Designing a minibinder against a Kouleothrix monooxygenase

The target is the antibiotic biosynthesis monooxygenase from Kouleothrix sp.

Target sequence: MIALTVSIEVLPEHIDAFIAATLANAHGARSEPGNLRFDVLRAEDNPQHFTLYEVYASAEALAAHRETPHYQRWLADVTPWMARPRTRVISQLLFFGDAAIH

Starting binder sequence: MKLRFKENYLFMSISFEYEDEGGNRFEVTVMVEVFEDGGKIEFEPFVSVKPLSGDEVSPREVKKVKKENKDEIKEAAEYLKELLRERLRRRRQ

Folding the sequences together gives this model.
């Protein structure tokens, strides 16, 4: 299992559109057999800052995610709304907490 | 071969059509995405394959199409990286 932590700074005038597009991508990702988690977080002390926390079964599952229409649509839509290139940290998952909500 | 471009600030892609020996047609898209990692800008290439005729493409067929177009994909990725570097340089001034 691998985890992605993605940090995104969004231009203020595009926040609502960014949220809508990103939630659509999240729902698409959760339908993928290889996606185990897709959380979208908005910082309370900086409303322009978002974190995506994603878990994939394997590197191949992550590659499959990037080939989906919902990911490619998200990328095309949201990248002009980012204030700077998003950061991405890929990690090995050492402990996976159960989802209490299904 | 027909070339189609999509571009914005943080990614660029180029698509071309490929026809195999059986007459099956595909759209091959080469994309380069921009990330920031530890203060450095990273350019990551990615390739997708979409059928232009018939049903969805199997993973095995995707791998075959990528292999048969390896040189074109590599050249496109390097070209897109150079364009993105120049665009980012101009935006930073």
């Amino acid at each position: 299992m691998i985890a992605l932590t993605v940090s995104i700074e969004v231009l203020p005038e595009h926040i609502d559109a960014f949220i809508a597009a990103t939630l659509a991508n999240a729902h698409g990702a959760r339908s993928e057999p290889g996606n185990l988690r897709f959380d979208v977080l908005r910082a309370e002390d900086n409303p322009q800052h978002f974190t995506l926390y994603e878990v994939y079964a394997s590197a191949e599952a992550l590659a499959a995610h990037r080939e989906t229409p919902h990911y490619q649509r998200w990328l095309a839509d949201v990248t002009p709304w980012m204030a700077r290139p998003r950061t991405r940290v890929i990690s090995q998952l050492l402990f996976f907490g159960d989802a209490a909500i299904h | 071969m027909k070339l189609r471009f999509k571009e914005n600030y943080l990614f660029m892609s180029i698509s071309f059509e490929y026809e195999d020996e059986g007459g099956n047609r595909f759209e091959v898209t080469v994309m380069v995405e921009v990330f920031e990692d530890g203060g450095k800008i990273e350019f990551e290439p990615f390739v997708s394959v979409k059928p232009l005729s018939g049903d969805e493409v199997s993973p095995r067929e995707v791998k075959k199409v990528k292999k048969e177009n390896k040189d074109e994909i590599k050249e496109a990725a390097e070209y897109l990286k150079e364009l993105l570097r120049e665009r980012l340089r101009r935006r930073r001034q």

All structures and binding effects here are computed rather than measured, so they may be mistaken.

1. If we swap Y9E/F11A/V34P into the starting binder, does it hold the target any differently? Yes, it is predicted to lose hold. Binder F11 originally lies against target L75, A76 and T79, and binder V34 against target P85, while binder Y9 has no steady partner. The variant cannot be placed reliably. Alanine removes a large nonpolar surface and proline may distort a strand, but we cannot separate their effects.

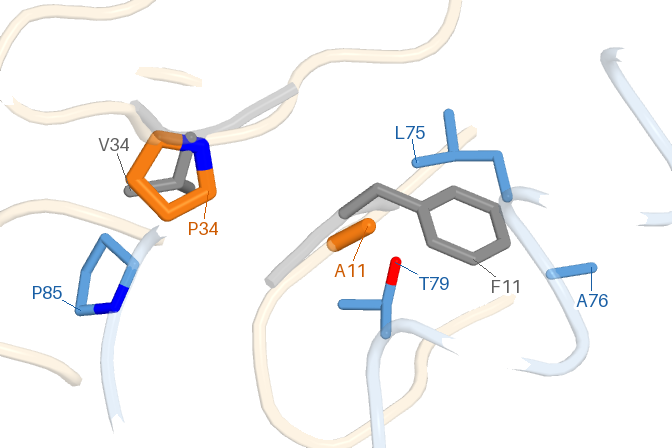
Binder changes F11A/V34P beside target L75, A76, T79 and P85, with old side chains gray, new ones orange and target residues blue. Here and below, any dashes link polar atoms that lie close in one sampled model; the text goes by what most predictions agree on, which may be fewer bonds.

2. Assuming F35T/E36L/F46Y were built, would it beat the starting design? Probably not; they are predicted to be even. Binder T35 keeps target R86 but lets go of R88. Binder L36 gives up a salt bridge to target R84, gaining contact with T87 and a backbone hydrogen bond to R88. As the binder shifts, its residue 46 moves from target R66 and E67 to Q72 and L75. Gains and losses seem to cancel, and we keep the starting design.

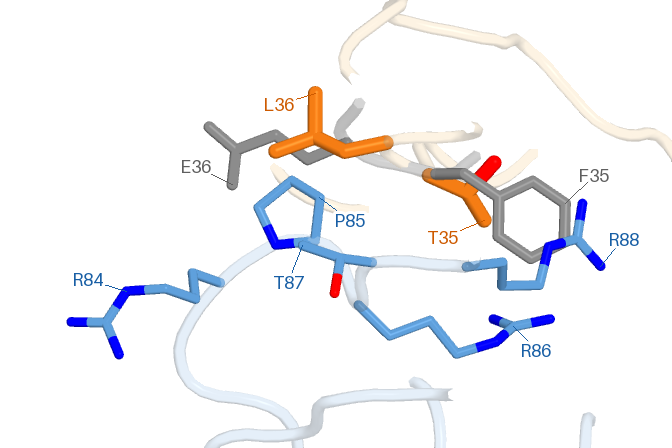
Binder changes F35T/E36L along target R84 through R88.

3. Is binding impaired by F35Q? Yes, it is predicted to weaken. The ring of binder F35 rests on target R86 and R88, and with glutamine no dependable arrangement emerges. Arginine has a hydrocarbon stem beneath its charged tip, which a flexible, polar side chain may cover poorly.

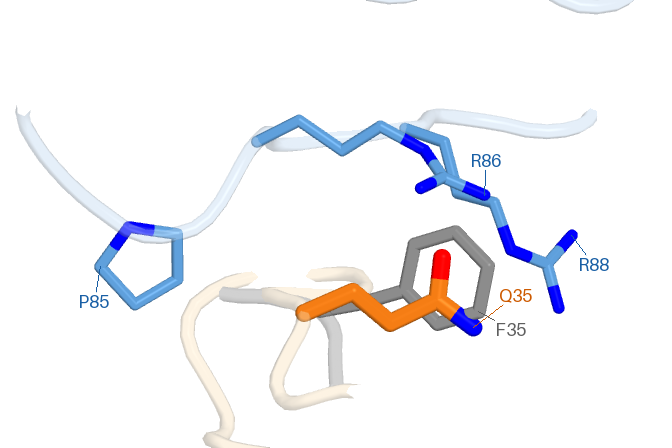
Binder change F35Q near target P85, R86 and R88.

4. If we swap in K66M, does the binder's grip change? Yes, the modelled grip loosens. Binder K66 reaches from a helix to form a salt bridge with target E67. Methionine is similarly long but uncharged, so losing that attraction may be why the variant has no clear position on the target.

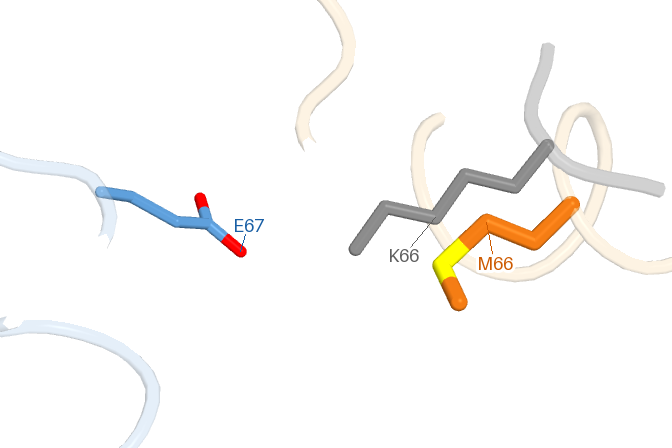
Binder change K66M beside target E67.

5. Would L10K, if built, outperform the starting design? Probably not; it is expected to fall short. Binder L10 sits in a loop, nestled against target T79, M82 and P85. The variant's placement is uncertain, but a charge is plausibly costly in these largely nonpolar surroundings.

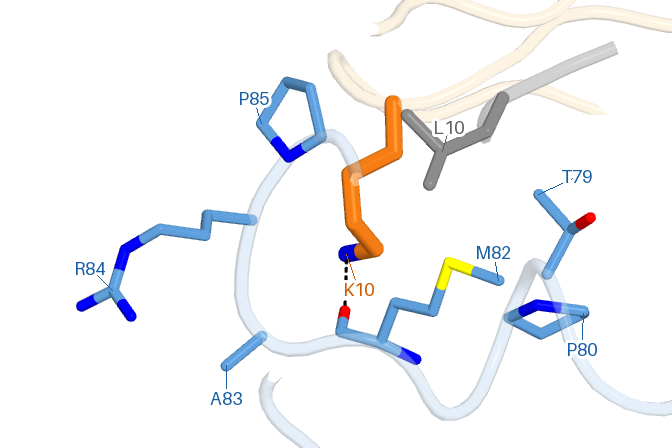
Binder change L10K among target T79, P80 and M82 through P85.

6. Does F11M/E44N impair binding? Yes, according to the prediction. In the starting design, binder F11 covers target L75, A76 and T79, while binder E44 forms salt bridges with target R66 and R88. The variant removes both an aromatic ring and a negative charge. Either could matter, and there is no trustworthy complex to inspect.

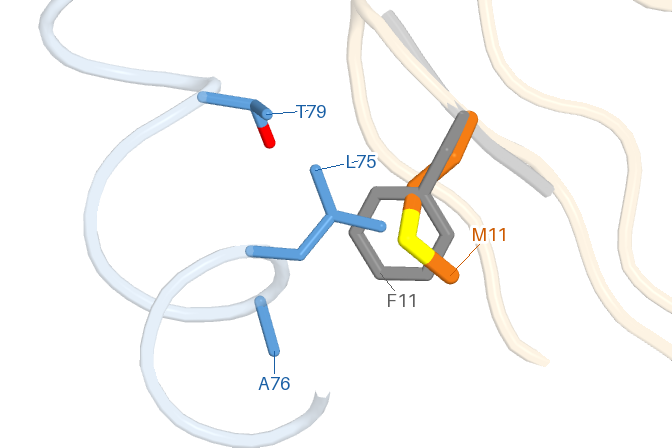
Binder change F11M near target L75, A76 and T79, with the variant overlaid on the earlier design's pose.

7. If we introduce L10E/E33I/E44D, does the binder hold on any differently? Yes, its predicted hold is far weaker, with no settled placement. Binder E33 normally pairs with target R66 and R86 and hydrogen-bonds to Y71, none of which isoleucine can do. Binder E10 also brings charge to a nonpolar contact, and D44 shortens an acid that reaches target arginines. Any of these may contribute.

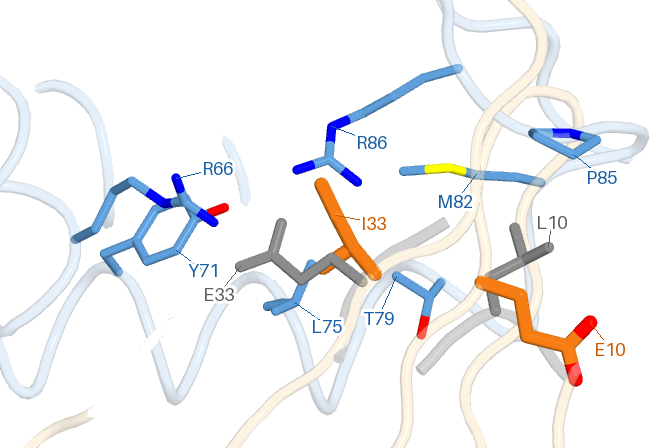
Binder changes L10E/E33I overlaid on the earlier design's pose, near target R66, Y71, M82, P85 and R86.

8. Suppose E33R/F35L were made: would it bind better than the starting design? Probably not; it is computed to fall far short, and its contacts cannot be assigned. Binder R33 puts a positive charge where glutamate meets target R66 and R86, so repulsion is a reasonable suspect. However, binder L35 also replaces the ring lying on target R86 and R88.

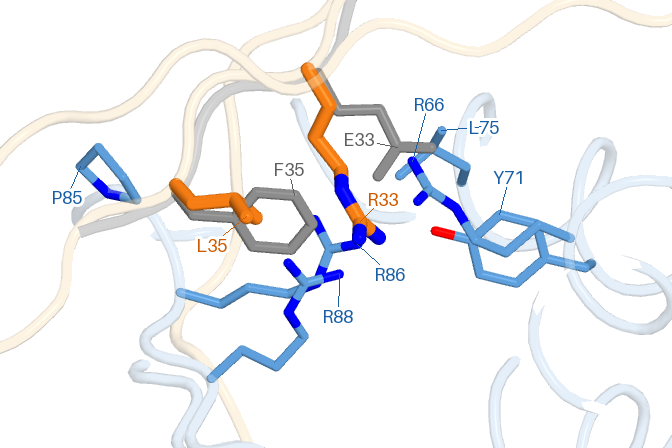
Binder changes E33R/F35L overlaid on the earlier design's pose, near target R66, Y71, R86 and R88.

9. Is binding impaired by L10F/F35V? Not at all; it is predicted to improve. Binder F10 keeps target M82 and P85 and trades T79 for A83 and R84, while binder V35 still meets target R86 and R88. The binder shifts, moving its F11 from target L75 and A76 toward P80. A ring appears unnecessary at binder position 35, though neither change alone can claim the gain. This becomes the best design so far.

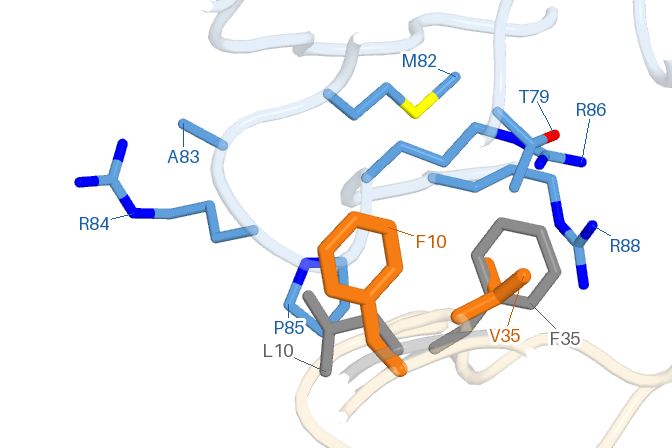
Binder changes L10F/F35V near target M82, P85, R86 and R88, with the old binder overlaid on the new pose.

10. If we add V62Q, does the hold change? Not really; the prediction is about the same. Binder V62, on the helix, makes no lasting contact, and glutamine only grazes target P69 and Q72. That seems too marginal to matter, and the change is left out.

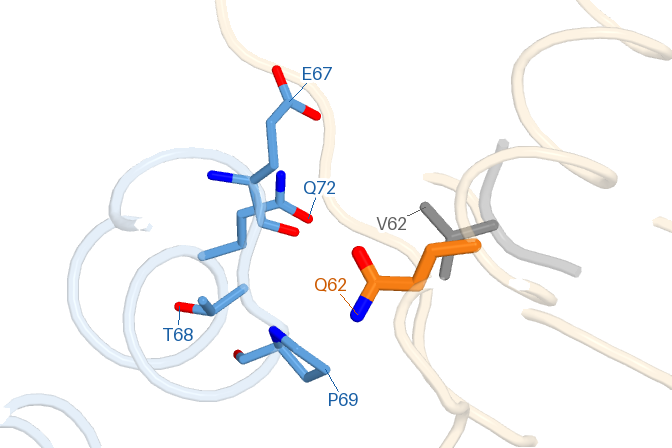
Binder change V62Q near target E67, T68, P69 and Q72.

11. Assuming F10N were built, would it beat the best design so far? Most likely, yes, by the prediction. Like phenylalanine, binder N10 touches target M82, R84 and P85, but it adds a hydrogen bond to the backbone of M82. A small, neutral amide may suit this spot because it can satisfy exposed backbone without burying a charge. We carry it forward.

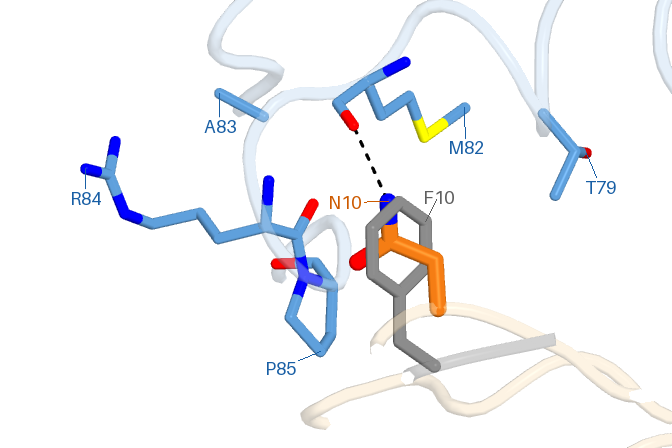
Binder change F10N beside target T79 and M82 through P85.

12. Does binding suffer with T29V/V62Q? No, it is predicted to be preserved. Binder position 29 has no steady partner as either threonine or valine, and binder Q62 merely brushes target Q72. The interface hardly changes, and we keep neither substitution.

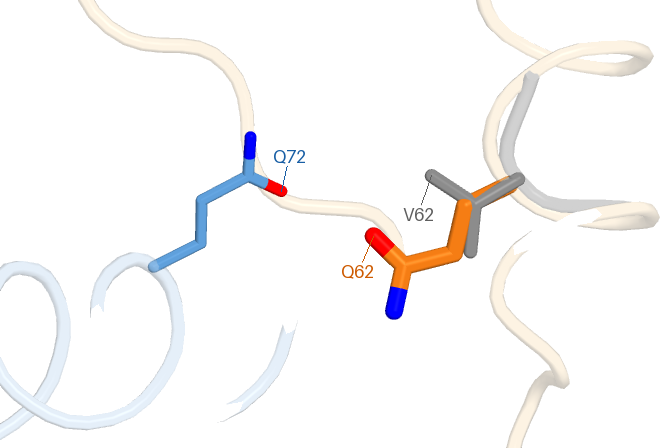
Binder change V62Q beside target Q72.

13. If we swap in V47A/P59E, does the binder grip any differently? Not really; the computed grip is much as before. Binder A47 loses a faint contact with target Q72, as binder F46 also parts from that residue. Binder E59 leans on target P69 just as proline does. The lost contacts appear dispensable, and the best design so far stands.

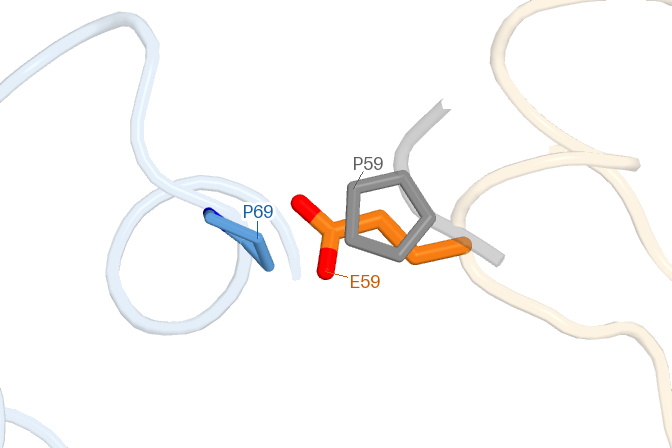
Binder change P59E beside target P69.

14. Would V35Q/P59W, once built, outdo the best design so far? Probably not; it is predicted to fall far short. Binder Q35 exchanges packing against target R86 and R88 for a hydrogen bond to R88, and binder E36 loses target T87 and its backbone bond to R88. Binder W59 spreads from target P69 onto E67 and T68. Since glutamine at binder position 35 also hurts alone, disturbed strand pairing is a plausible cause, although tryptophan may contribute.

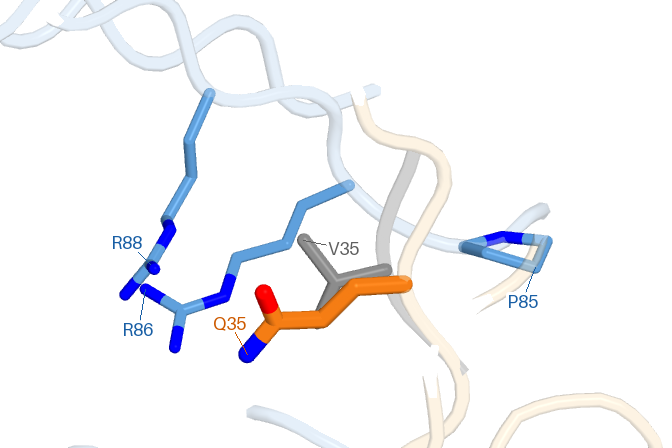
Binder change V35Q near target P85, R86 and R88.

15. Is binding impaired by Y9V/E36I/V62Q? Not at all; modelled binding is enhanced. Binder I36 keeps the backbone bonds to target R86 and R88 and the contact with T87, and adds P85. Binder V9 and Q62 only skim the target. Isoleucine favors strands and offers nonpolar surface, which makes it an appealing explanation, though it is not tested alone. All three changes go forward.

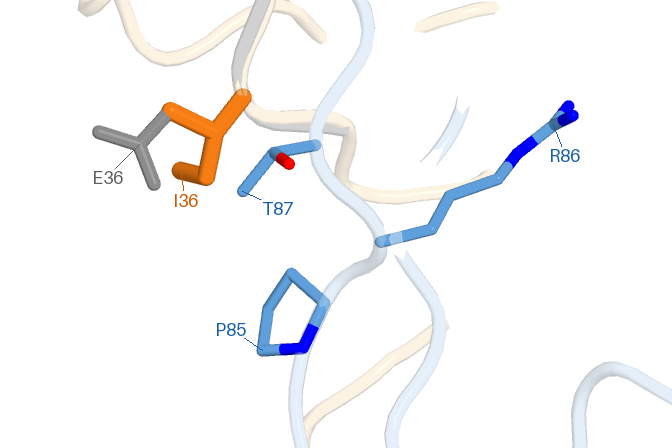
Binder change E36I against target P85, R86 and T87.

16. If we put in D37Y/E44G/Q62L, is the hold any different? Yes, it is predicted to weaken greatly. Binder D37 and E44 both form salt bridges with target R88, and both bridges vanish. Binder Y37 lies against target R88 and I90, while binder G44 has no steady contact and L62 makes only glancing ones. The added packing apparently cannot replace the charge pairing, and the variant is dropped.

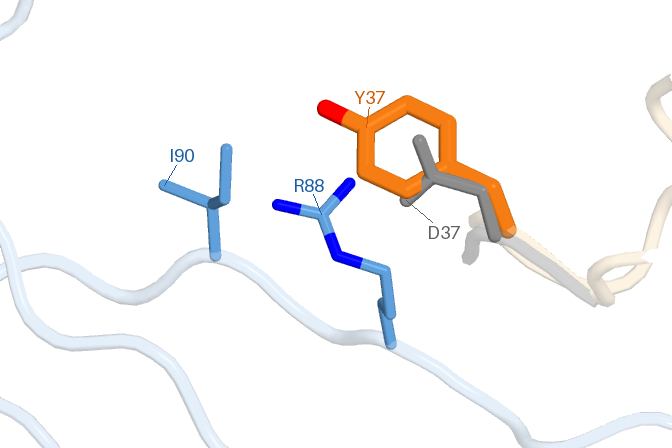
Binder change D37Y near target R88 and I90.

17. Assuming F11Y/V47A were built, would it beat the best design so far? Most likely, yes, and by a wide predicted margin. Binder Y11 rests on target T79 and P80 just as phenylalanine does, and binder A47 loses a slight touch on target Q72. Elsewhere, binder E56 gains a salt bridge to target R73, while binder N10 loses its bond to target M82 and regains P85. These contacts do not readily explain so large a gain. We keep both changes.

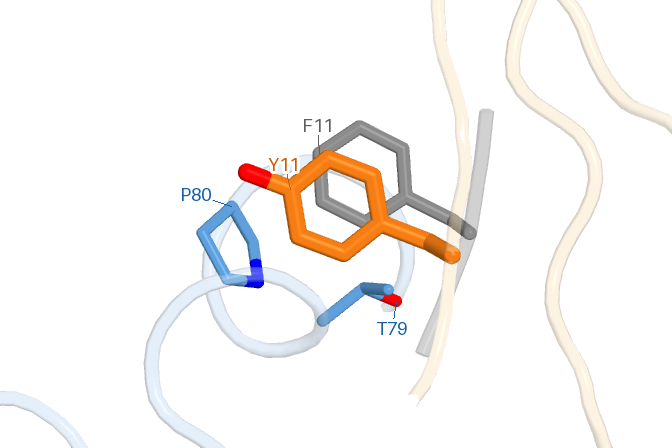
Binder change F11Y against target T79 and P80.

18. Does E33N/P59I impair binding? Yes, severely, in the prediction. Binder N33 hydrogen-bonds to target T79 but gives up glutamate's salt bridge to target R86. Binder I59 still touches target P69, yet the bridge from binder E56 to target R73 disappears too. Lost charge pairing may explain the drop, though we cannot divide it between the changes. Neither is kept.

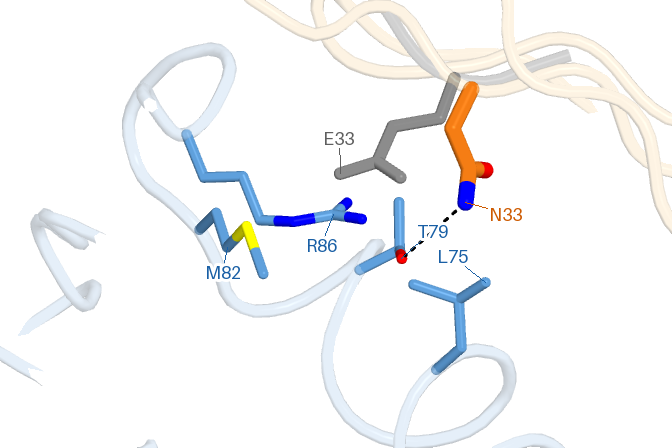
Binder change E33N among target L75, T79, M82 and R86.

The best design overall is variant 17, which carries Y9V/L10N/F11Y/F35V/E36I/V47A/V62Q and is predicted to bind far better than the starting design.

Final binder sequence: MKLRFKENVNYMSISFEYEDEGGNRFEVTVMVEVVIDGGKIEFEPFASVKPLSGDEVSPREQKKVKKENKDEIKEAAEYLKELLRERLRRRRQ

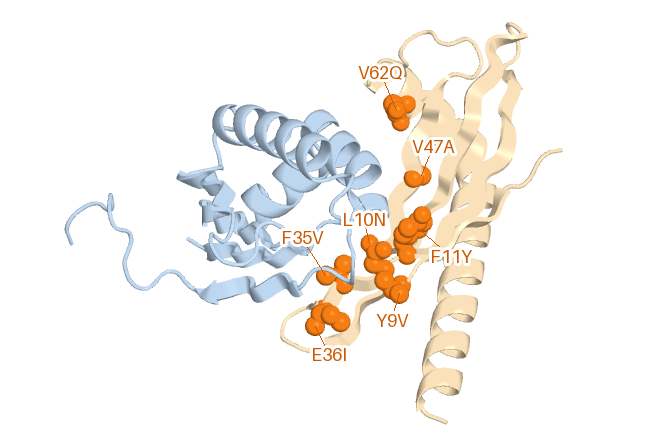
The final complex, with the target pale blue, the binder pale orange and side chains that differ from the start as orange spheres.

What, then, does this target want? The predictions favor a binder strand running alongside target R86 through R88, secured by backbone hydrogen bonds from binder I36 and the nearby loop residue G38. Branched nonpolar side chains at binder positions 34 to 36 cover target P85, T87 and the arginines. Around them, the predictions favor acids: binder E33 for target R86, binder D37 and E44 for target R88, and binder E56 for target R73.

Near target T79, P80 and P85, they favor a neutral residue at binder position 10, with asparagine the best tried, and an aromatic ring at 11, tyrosine in the best design. They disfavor charge at binder position 10, glutamine at 35 and, at least in the starting design, methionine in place of K66. Every variant that replaces binder E33, D37 or E44 also fares worse, always alongside other changes, so the cautious reading is to keep those acids facing the target's arginines.